The target was the glycogen-binding domain-containing protein of the AMP-activated protein kinase type from bacteria, possibly just one domain of it.

Target sequence: MAETPQKPKKVRFEYPVPAGEVLLVGDFTQWESVVIKLKRGRKTAWQVDVSLSPGRYEYRFIVDGTWTDDPACDSRSPNEFGGVNCVRVVT

Its site spanned several strands and their adjoining loops, mixing charged side chains, exposed aromatic rings and accessible backbone. The binder was an antibody Fv, numbered here sequentially along each chain.

Starting design: VH: EVKLVESGGGLVKPGGSLKLSCAASGFNFRIWQMSWVRQTPEKRLEWVATINGNGSTIYSLDSVKGRFTFFRDNARNTLYLQMSSLRSEDTAMYFCSRENQEFYLEYWGQGTLVTVSS VL: DVLMTQTPLSLPVGLGDQASISCRSSQSLLDSNGNTNLEWYLQKPGQSPKLLIYKVSNRASGVPDRFSGSGSGTDFTLKISRVEAEDLGVYYCFQGSFYPRTFGGGTKLEIK

Predicted structure:
Amino acid sequence: MAETPQKPKKVRFEYPVPAGEVLLVGDFTQWESVVIKLKRGRKTAWQVDVSLSPGRYEYRFIVDGTWTDDPACDSRSPNEFGGVNCVRVVT
Amino acid sequence: EVKLVESGGGLVKPGGSLKLSCAASGFNFRIWQMSWVRQTPEKRLEWVATINGNGSTIYSLDSVKGRFTFFRDNARNTLYLQMSSLRSEDTAMYFCSRENQEFYLEYWGQGTLVTVSS
Amino acid sequence: DVLMTQTPLSLPVGLGDQASISCRSSQSLLDSNGNTNLEWYLQKPGQSPKLLIYKVSNRASGVPDRFSGSGSGTDFTLKISRVEAEDLGVYYCFQGSFYPRTFGGGTKLEIK
């Protein structure tokens, strides 16, 4: 029996380090298939809001065309390439 | 499916120039680091250069700095190597490679042969 | 530059035998992030190189479990537990920890 879909929520992603371009990729973008562009915020932070249903999501940033860990994430999961992905849980 | 195809190799005299291309398909080209690797007639492999996805950062062998220019055209999904002041030691099969998320040389083209000979 | 020294240069083996290839670096491959970026590549006759092992001991996708990597610091080993005909070719170790990134000289695996 399928569960009732939960309502998407506005989820903020931030990258607090200076860069020329910051992109977000993850299981919700089907990784490299779609990229989400972050915008420069007023306090020099890069940020974007993404609509995500409650659940567990793995992600990384691509900073100036280099795949990069989110330095602020609390939880990480091994990836299939010997590195880690960041984990975001939406409740 | 990831596909890389090098072209532009040929026979050239010392001091000459060549422009190599690496045509990419089957992936989102602009978000991946790319490398050039060459294989000498003695079958030694030599990493030549790495370029990040937006082309803003390039690492290369000191021996090719000032002679080789590395760039990419992300609108055309093509990696380029402009060679000048070629020397006999530049004779090699030139491969392009797409790196993965952890910067391993995961996908390789078939190579293009550059021969520098009088 | 980090010099990568492979031994032996040529390795004749019988089918089903174990093969062992050594790679030694001129300095530790442990980088400032705690990663040891030692990789192994196989180039089969007439083909481009193909990634086998990354970060010393991890098999790339589709690589059979008869391939195993080990080592640390400056000394690394690739083992093939039961050599098959499709394993013929030249094996290269590679360090990605420091620029310029460098390959070993190669080890040719041959069936005797």

All structures described here were computed models of the complex, and all binding outcomes were predictions drawn from them, not measurements.

At the start, heavy-chain CDR-H1 lay against target Glu21, Glu32, Val35, Ile62 and Trp67, and CDR-H2 followed Asp64 and Gly65. CDR-H3 reached from target Thr66 and Trp67 across Arg60 to the Asn79 to Gly83 stretch, which the light chain also met. Each round applied script-chosen edits to the incumbent, the best design so far.

Round 1 combined heavy-chain Ile31Val and Gln101Asp, which were predicted to make the binder bind far worse. Ile31 had rested against target Glu32, Val35 and Ile62, with a backbone hydrogen bond to Trp67, while Gln101 had lain against target Trp67 and Phe81. The edited binder could not be placed reliably. Lost nonpolar surface or a new charge beside aromatic rings might have been responsible, but the two were not separated.

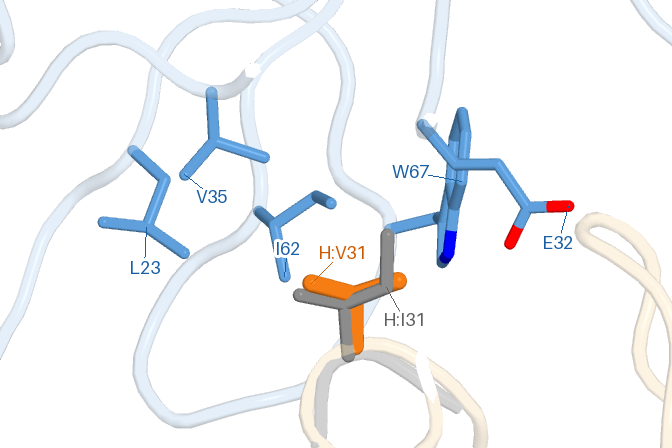
Heavy-chain Ile31Val is shown near target Glu32, Val35, Ile62 and Trp67, with the old side chain gray, the new one orange and target residues blue. In every panel, a dashed line is a polar contact in that particular model; the text goes by what most predictions agree on, which may be fewer bonds.

In round 2, predicted binding under heavy-chain Trp32Val was severely impaired. The tryptophan had leaned on target Glu32 and Trp67, and with valine no dependable arrangement of the complex emerged. A small branched side chain probably could not cover the surface that the broad ring had covered.

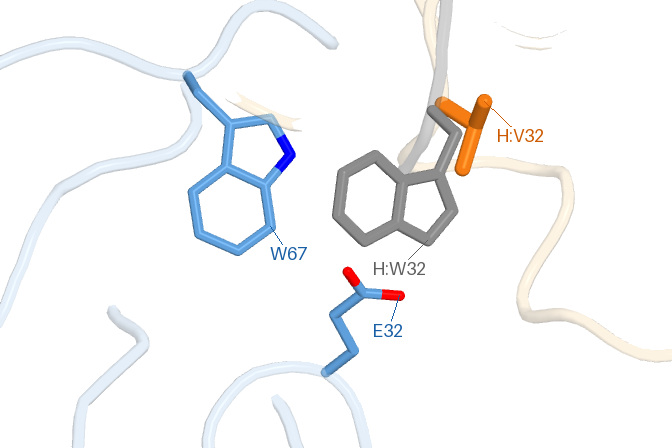
Heavy-chain Trp32Val is shown beside target Glu32 and Trp67.

Round 3 concerned heavy-chain Gly53Arg, and modelled binding worsened greatly. The glycine had formed a backbone-to-backbone hydrogen bond with target Gly65, whereas the variant had no trustworthy placement. So close an approach between main chains likely left little room for a large side chain. The starting design remained the incumbent.

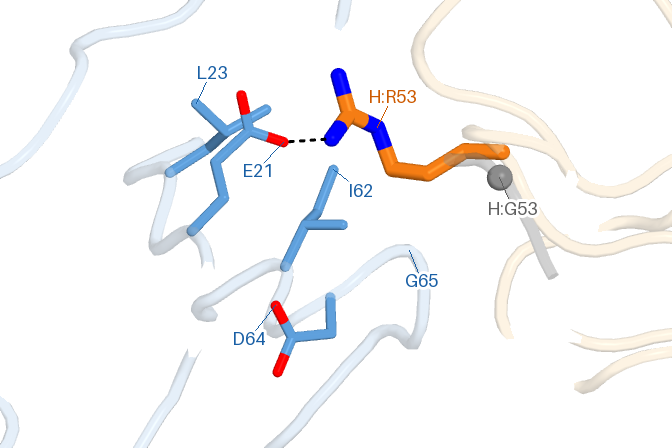
Heavy-chain Gly53Arg is shown with target Ile62, Asp64 and Gly65.

In round 4, the light-chain framework edit Tyr54Ser boosted predicted affinity and was carried forward. The tyrosine had lain against target Phe81 and hydrogen-bonded to the backbone of Glu80; serine only grazed Phe81. Light-chain Asn58 took up a bond to that Glu80 backbone, while light-chain Lys55 lost its bond to target Gly82. Removing the ring may have let the target loop settle more comfortably.

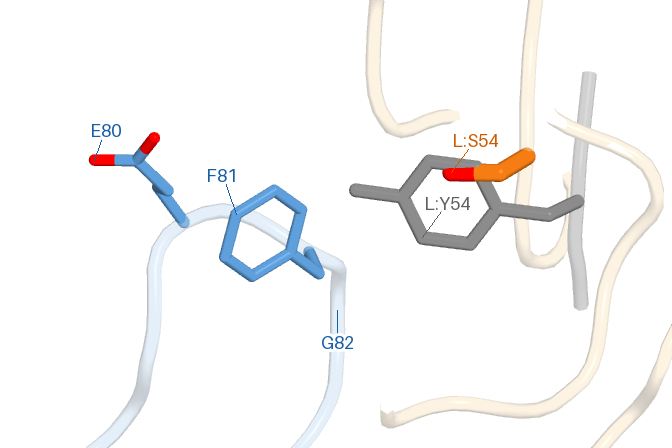
Light-chain Tyr54Ser is shown beside target Glu80, Phe81 and Gly82.

With heavy-chain Trp32Tyr and Gly53Leu in round 5, the modelled hold on the target loosened sharply, and both were discarded. In the incumbent, Trp32 touched target Trp67 and hydrogen-bonded to Glu32, and Gly53 bonded to target Gly65. The new complex was too uncertain to read. Crowding at position 53 would fit round 3, although the tyrosine might also have contributed.

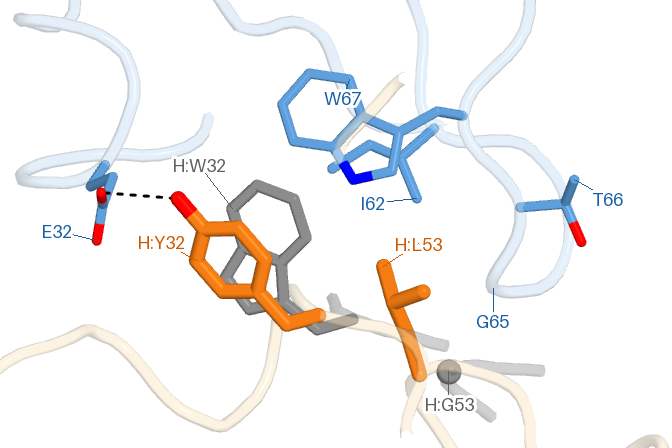
Heavy-chain Trp32Tyr and Gly53Leu are shown with target Glu32, Gly65 and Trp67.

Round 6 paired heavy-chain Gly53His and Asn54Lys, which were expected to make the antibody bind far worse. The original CDR-H2 residues had met target Gly65 and Asp64, respectively, and their replacements yielded no credible binding geometry. Lysine could in principle pair with aspartate, but any such benefit was perhaps outweighed by bulk in place of the glycine. Neither edit was kept.

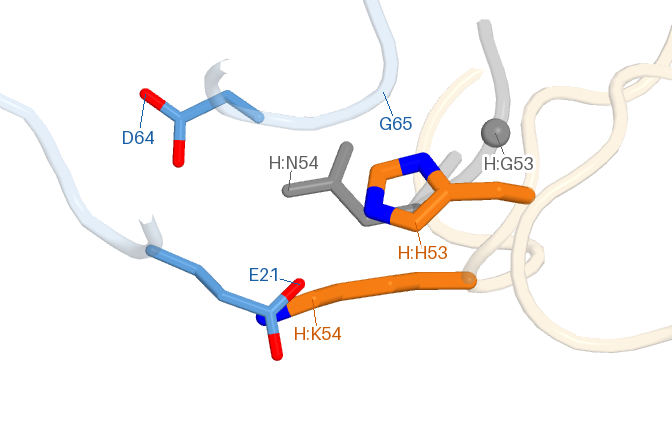
Heavy-chain Gly53His and Asn54Lys are shown near target Glu21, Asp64 and Gly65.

In round 7, computed binding under heavy-chain Tyr104Leu was improved, and the edit joined the incumbent. This CDR-H3 tyrosine had pressed on target Phe81 and bonded to its backbone, while leucine only brushed it. However, heavy-chain Asn100, Glu102 and Asn54 gained packing against target Phe81, Asn79 and Gly65, respectively. As in round 4, a smaller residue near Phe81 seemed to let its neighbours fit better.

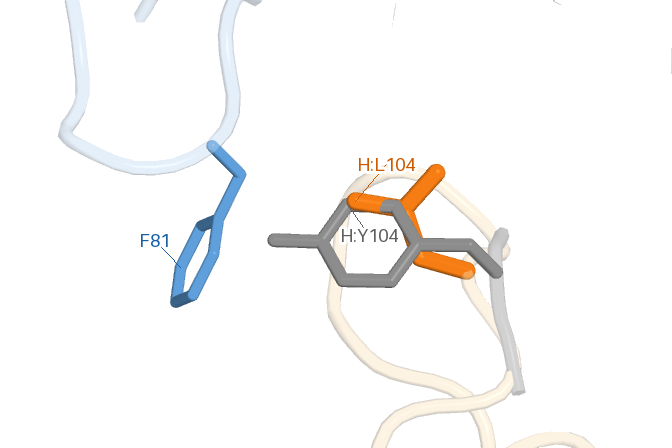
Heavy-chain Tyr104Leu is shown beside target Phe81.

Round 8 brought heavy-chain Glu106Ile, and predicted binding held about level, so the incumbent stood. Both side chains made only glancing contact with target Phe81. This CDR-H3 position was probably too peripheral for the exchange of a charge for a hydrocarbon to matter.

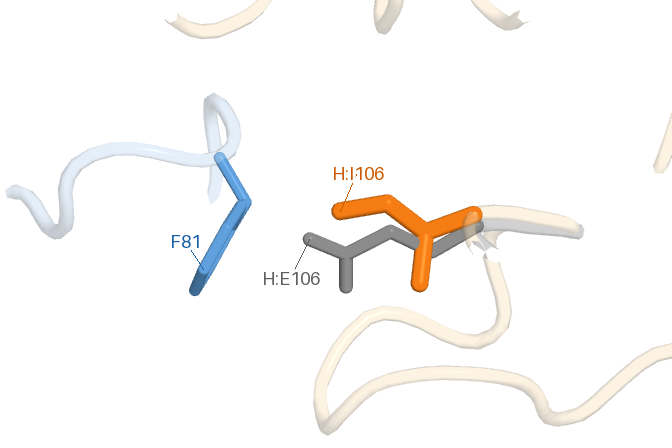
Heavy-chain Glu106Ile is shown with target Phe81.

In round 9, heavy-chain Ser56Pro and Leu104Glu compromised predicted affinity and were dropped. Proline gave up the serine's faint contact with target Asp64, while glutamate skimmed target Phe81 as leucine had. Heavy-chain Asn54 and Phe103 lost their packing against target Gly65 and Trp67, respectively. Either a constrained CDR-H2 backbone or a charge beside the phenyl ring could have been the cause.

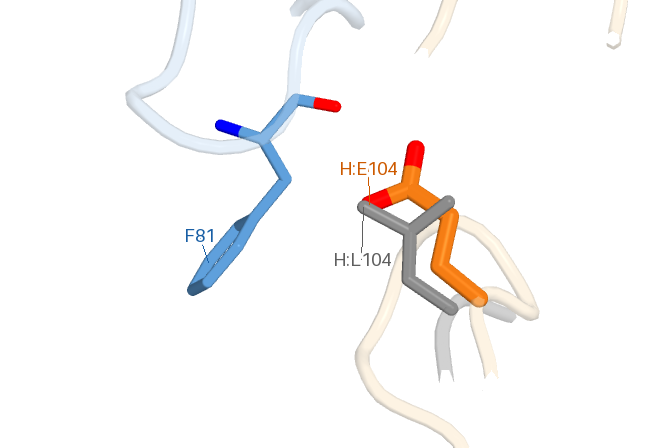
Heavy-chain Leu104Glu is shown near target Phe81.

With heavy-chain Gln101Tyr and light-chain Lys55Gln in round 10, the computed grip slackened greatly, and neither was kept. Tyrosine retained the contacts with target Trp67 and Phe81 and added Asn79 and Arg60, bonding to the latter through its own backbone. Gln55 sat against target Gly82 as lysine had. However, heavy-chain Asn28 lost packing and a hydrogen bond with target Glu32, and heavy-chain Ile31 left target Val35. The larger ring may have gained local contact by displacing CDR-H1, though it was not tested alone.

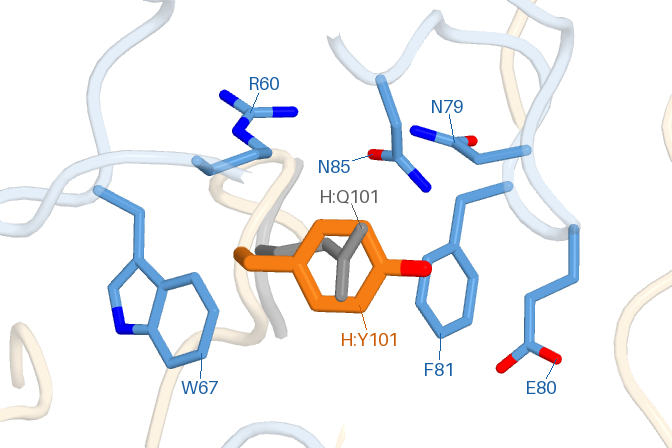
Heavy-chain Gln101Tyr is shown among target Arg60, Trp67, Asn79 and Phe81.

Round 11 introduced heavy-chain Glu102Gln, which was predicted to make binding far worse and was rejected. Glutamate had formed a salt bridge with target Arg60 and a hydrogen bond with Asn79. Glutamine lost both, keeping its packing against Phe81 and Gly83. Heavy-chain Gln101 bonded to Arg60 and Asn79 instead, apparently without compensating. Because glutamate and glutamine are nearly the same size, the result pointed to the negative charge.

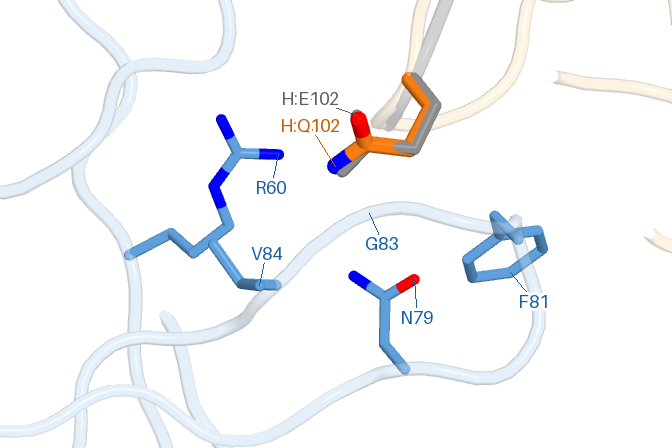
Heavy-chain Glu102Gln is shown with target Arg60, Asn79, Phe81 and Gly83.

In round 12, modelled binding under light-chain Lys55Phe was roughly preserved, and the incumbent stayed. The CDR-L2 lysine had touched target Gly82, whereas phenylalanine spread across Phe81, Gly82 and Gly83. Light-chain Asn58 gained a bond to the Phe81 backbone, and heavy-chain Asn54 slipped off target Gly65. The wider contact brought no clear benefit.

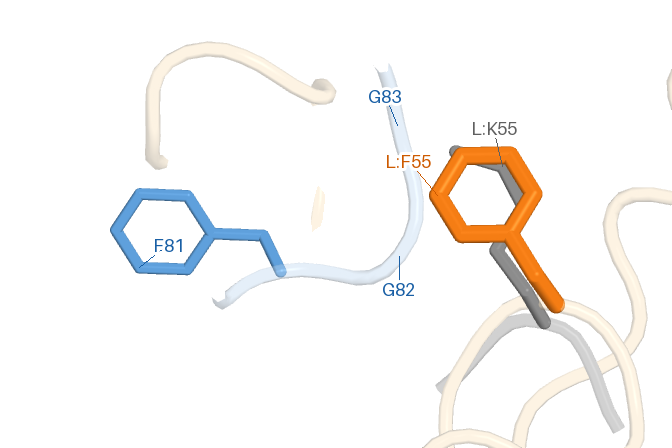
Light-chain Lys55Phe is shown beside target Phe81, Gly82 and Gly83.

Round 13 tested heavy-chain Ile31Thr with Glu102Met, and predicted binding fell steeply. Threonine kept the backbone bond to target Trp67 but no longer packed against that residue or Val35. Methionine stayed against target Phe81 and Gly83 without the polar links to Arg60 and Asn79. The missing salt bridge echoed round 11, although a more polar residue at position 31 might have added to the loss. Both edits were discarded.

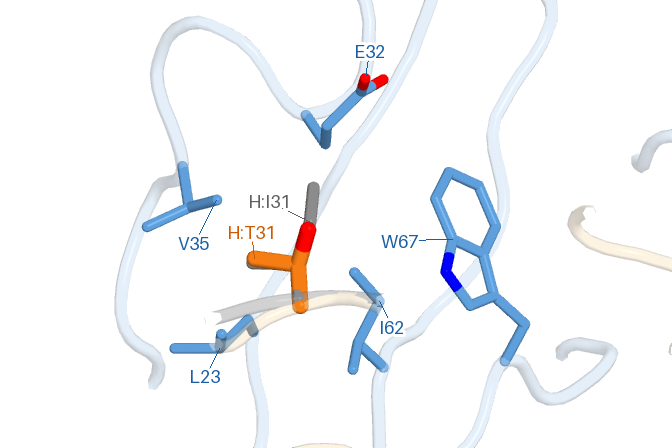
Heavy-chain Ile31Thr is shown near target Glu32, Val35, Ile62 and Trp67.

In round 14, heavy-chain Asn28Lys and light-chain Asn58Tyr raised predicted affinity, and both entered the incumbent. Position 28 exchanged its bonds with target Glu32 for one to the Ser33 backbone and reached Val35, which heavy-chain Ile31 released. Tyr58 gave up the bond to target Glu80 but stayed against Phe81 and Gly82. Elsewhere, heavy-chain Gln33 and Asn54 gained hydrogen bonds to target Thr66 and Asp64, respectively, while heavy-chain Trp32 lost its bond to Glu32. The gain may have reflected this broader resettling, and neither edit could be credited alone.

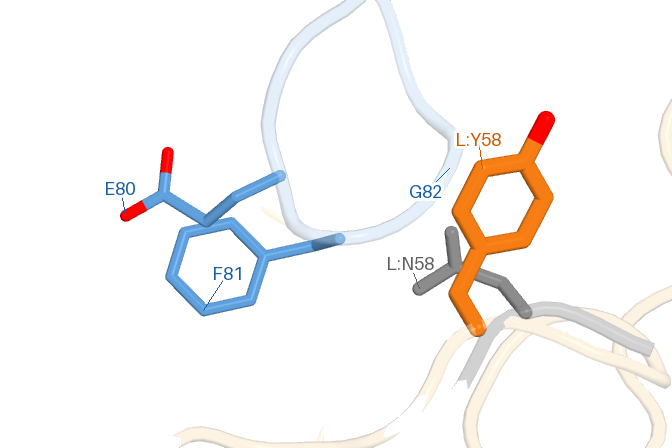
Light-chain Asn58Tyr is shown with target Glu80, Phe81 and Gly82.

With heavy-chain Trp32Tyr and Phe103Tyr in round 15, the predicted hold loosened, and the pair was dropped. Tyr32 kept the packing against target Glu32 and Trp67 and added a bond to Glu32. Tyr103 stayed on target Thr66 and also reached Trp67, bonding to its backbone. Heavy-chain Lys28 lost its bond to target Ser33, but otherwise the contacts did little to explain the decline.

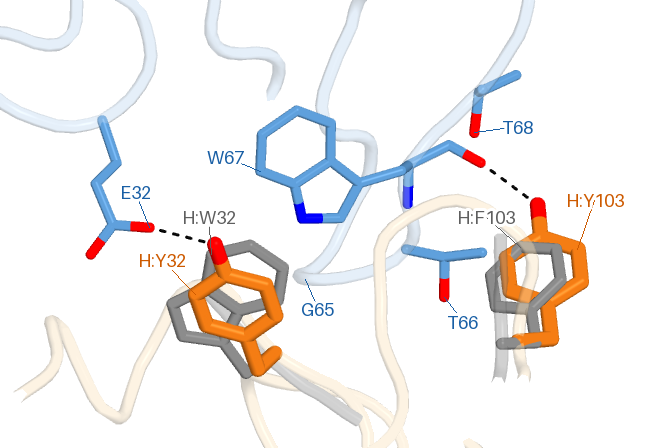
Heavy-chain Trp32Tyr and Phe103Tyr are shown near target Glu32, Thr66 and Trp67.

Round 16 combined heavy-chain Glu102Ser and light-chain Tyr58Phe, which made computed binding far worse and were not kept. Short, neutral serine touched only target Phe81, abandoning Arg60, Asn79 and Gly83. Phe58 met target Phe81 and Gly82 as tyrosine had. Heavy-chain bonds to target Ser33, Thr66 and the Asp64 backbone also disappeared. Given round 11, the missing carboxylate was the likelier cause.

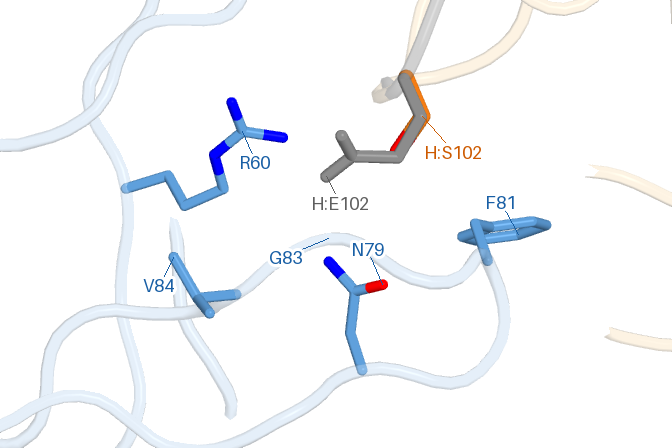
Heavy-chain Glu102Ser is shown among target Arg60, Asn79, Phe81 and Gly83.

In round 17, predicted binding under heavy-chain Arg30Leu was impaired, so arginine stayed. It had formed a salt bridge with target Glu21, whereas leucine merely grazed Leu23. Heavy-chain Trp32 regained its bond to target Glu32, but bonds to Ser33, Thr66 and the Asp64 backbone were again lost. The charge pair probably helped to position this side of the interface.

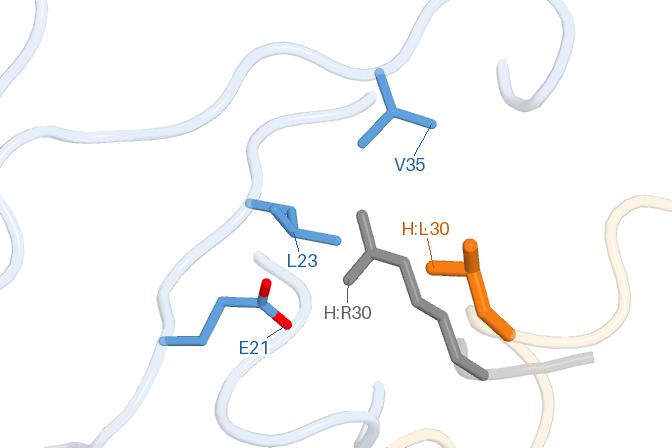
Heavy-chain Arg30Leu is shown beside target Glu21, Leu23 and Val35.

The best design overall was the incumbent from round 14, carrying heavy-chain Asn28Lys and Tyr104Leu with light-chain Tyr54Ser and Asn58Tyr. It was predicted to bind far better than the start, and its interface was modelled with confidence.

Final design: VH: EVKLVESGGGLVKPGGSLKLSCAASGFKFRIWQMSWVRQTPEKRLEWVATINGNGSTIYSLDSVKGRFTFFRDNARNTLYLQMSSLRSEDTAMYFCSRENQEFLLEYWGQGTLVTVSS VL: DVLMTQTPLSLPVGLGDQASISCRSSQSLLDSNGNTNLEWYLQKPGQSPKLLISKVSYRASGVPDRFSGSGSGTDFTLKISRVEAEDLGVYYCFQGSFYPRTFGGGTKLEIK

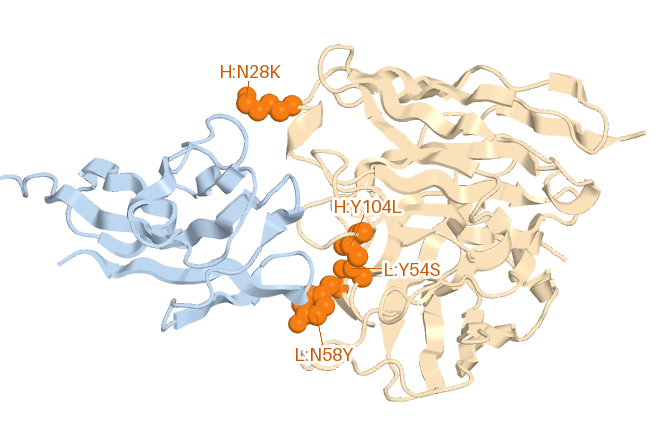
The whole final complex is shown with the target pale blue, the binder pale orange and the side chains that differ from the start as orange spheres.

Taken together, the predictions favored a heavy chain that matched the target's charges, with Glu102 facing target Arg60 and Asn79, and Arg30 facing target Glu21. They also favored the broad ring of heavy-chain Trp32 against target Glu32 and Trp67, and heavy-chain Gly53 where the backbones met. Retaining heavy-chain Ile31, Gln101 and Phe103 was supported only by paired edits, as was adopting heavy-chain Lys28 with light-chain Tyr58.

Around target Phe81, the predictions preferred smaller residues to the original tyrosines: serine at light-chain 54 and leucine at heavy-chain 104. In the final model, the serine bonded to the Phe81 backbone and the leucine rested against that residue. Heavy-chain 106 and light-chain 55 each tolerated a nonpolar replacement without clear gain. The changes to avoid in the heavy chain were neutralizing position 102 or 30, shrinking 32 to a small aliphatic residue and adding bulk at 53. Extra local contacts did not by themselves signal better predicted binding, particularly when contacts elsewhere were lost.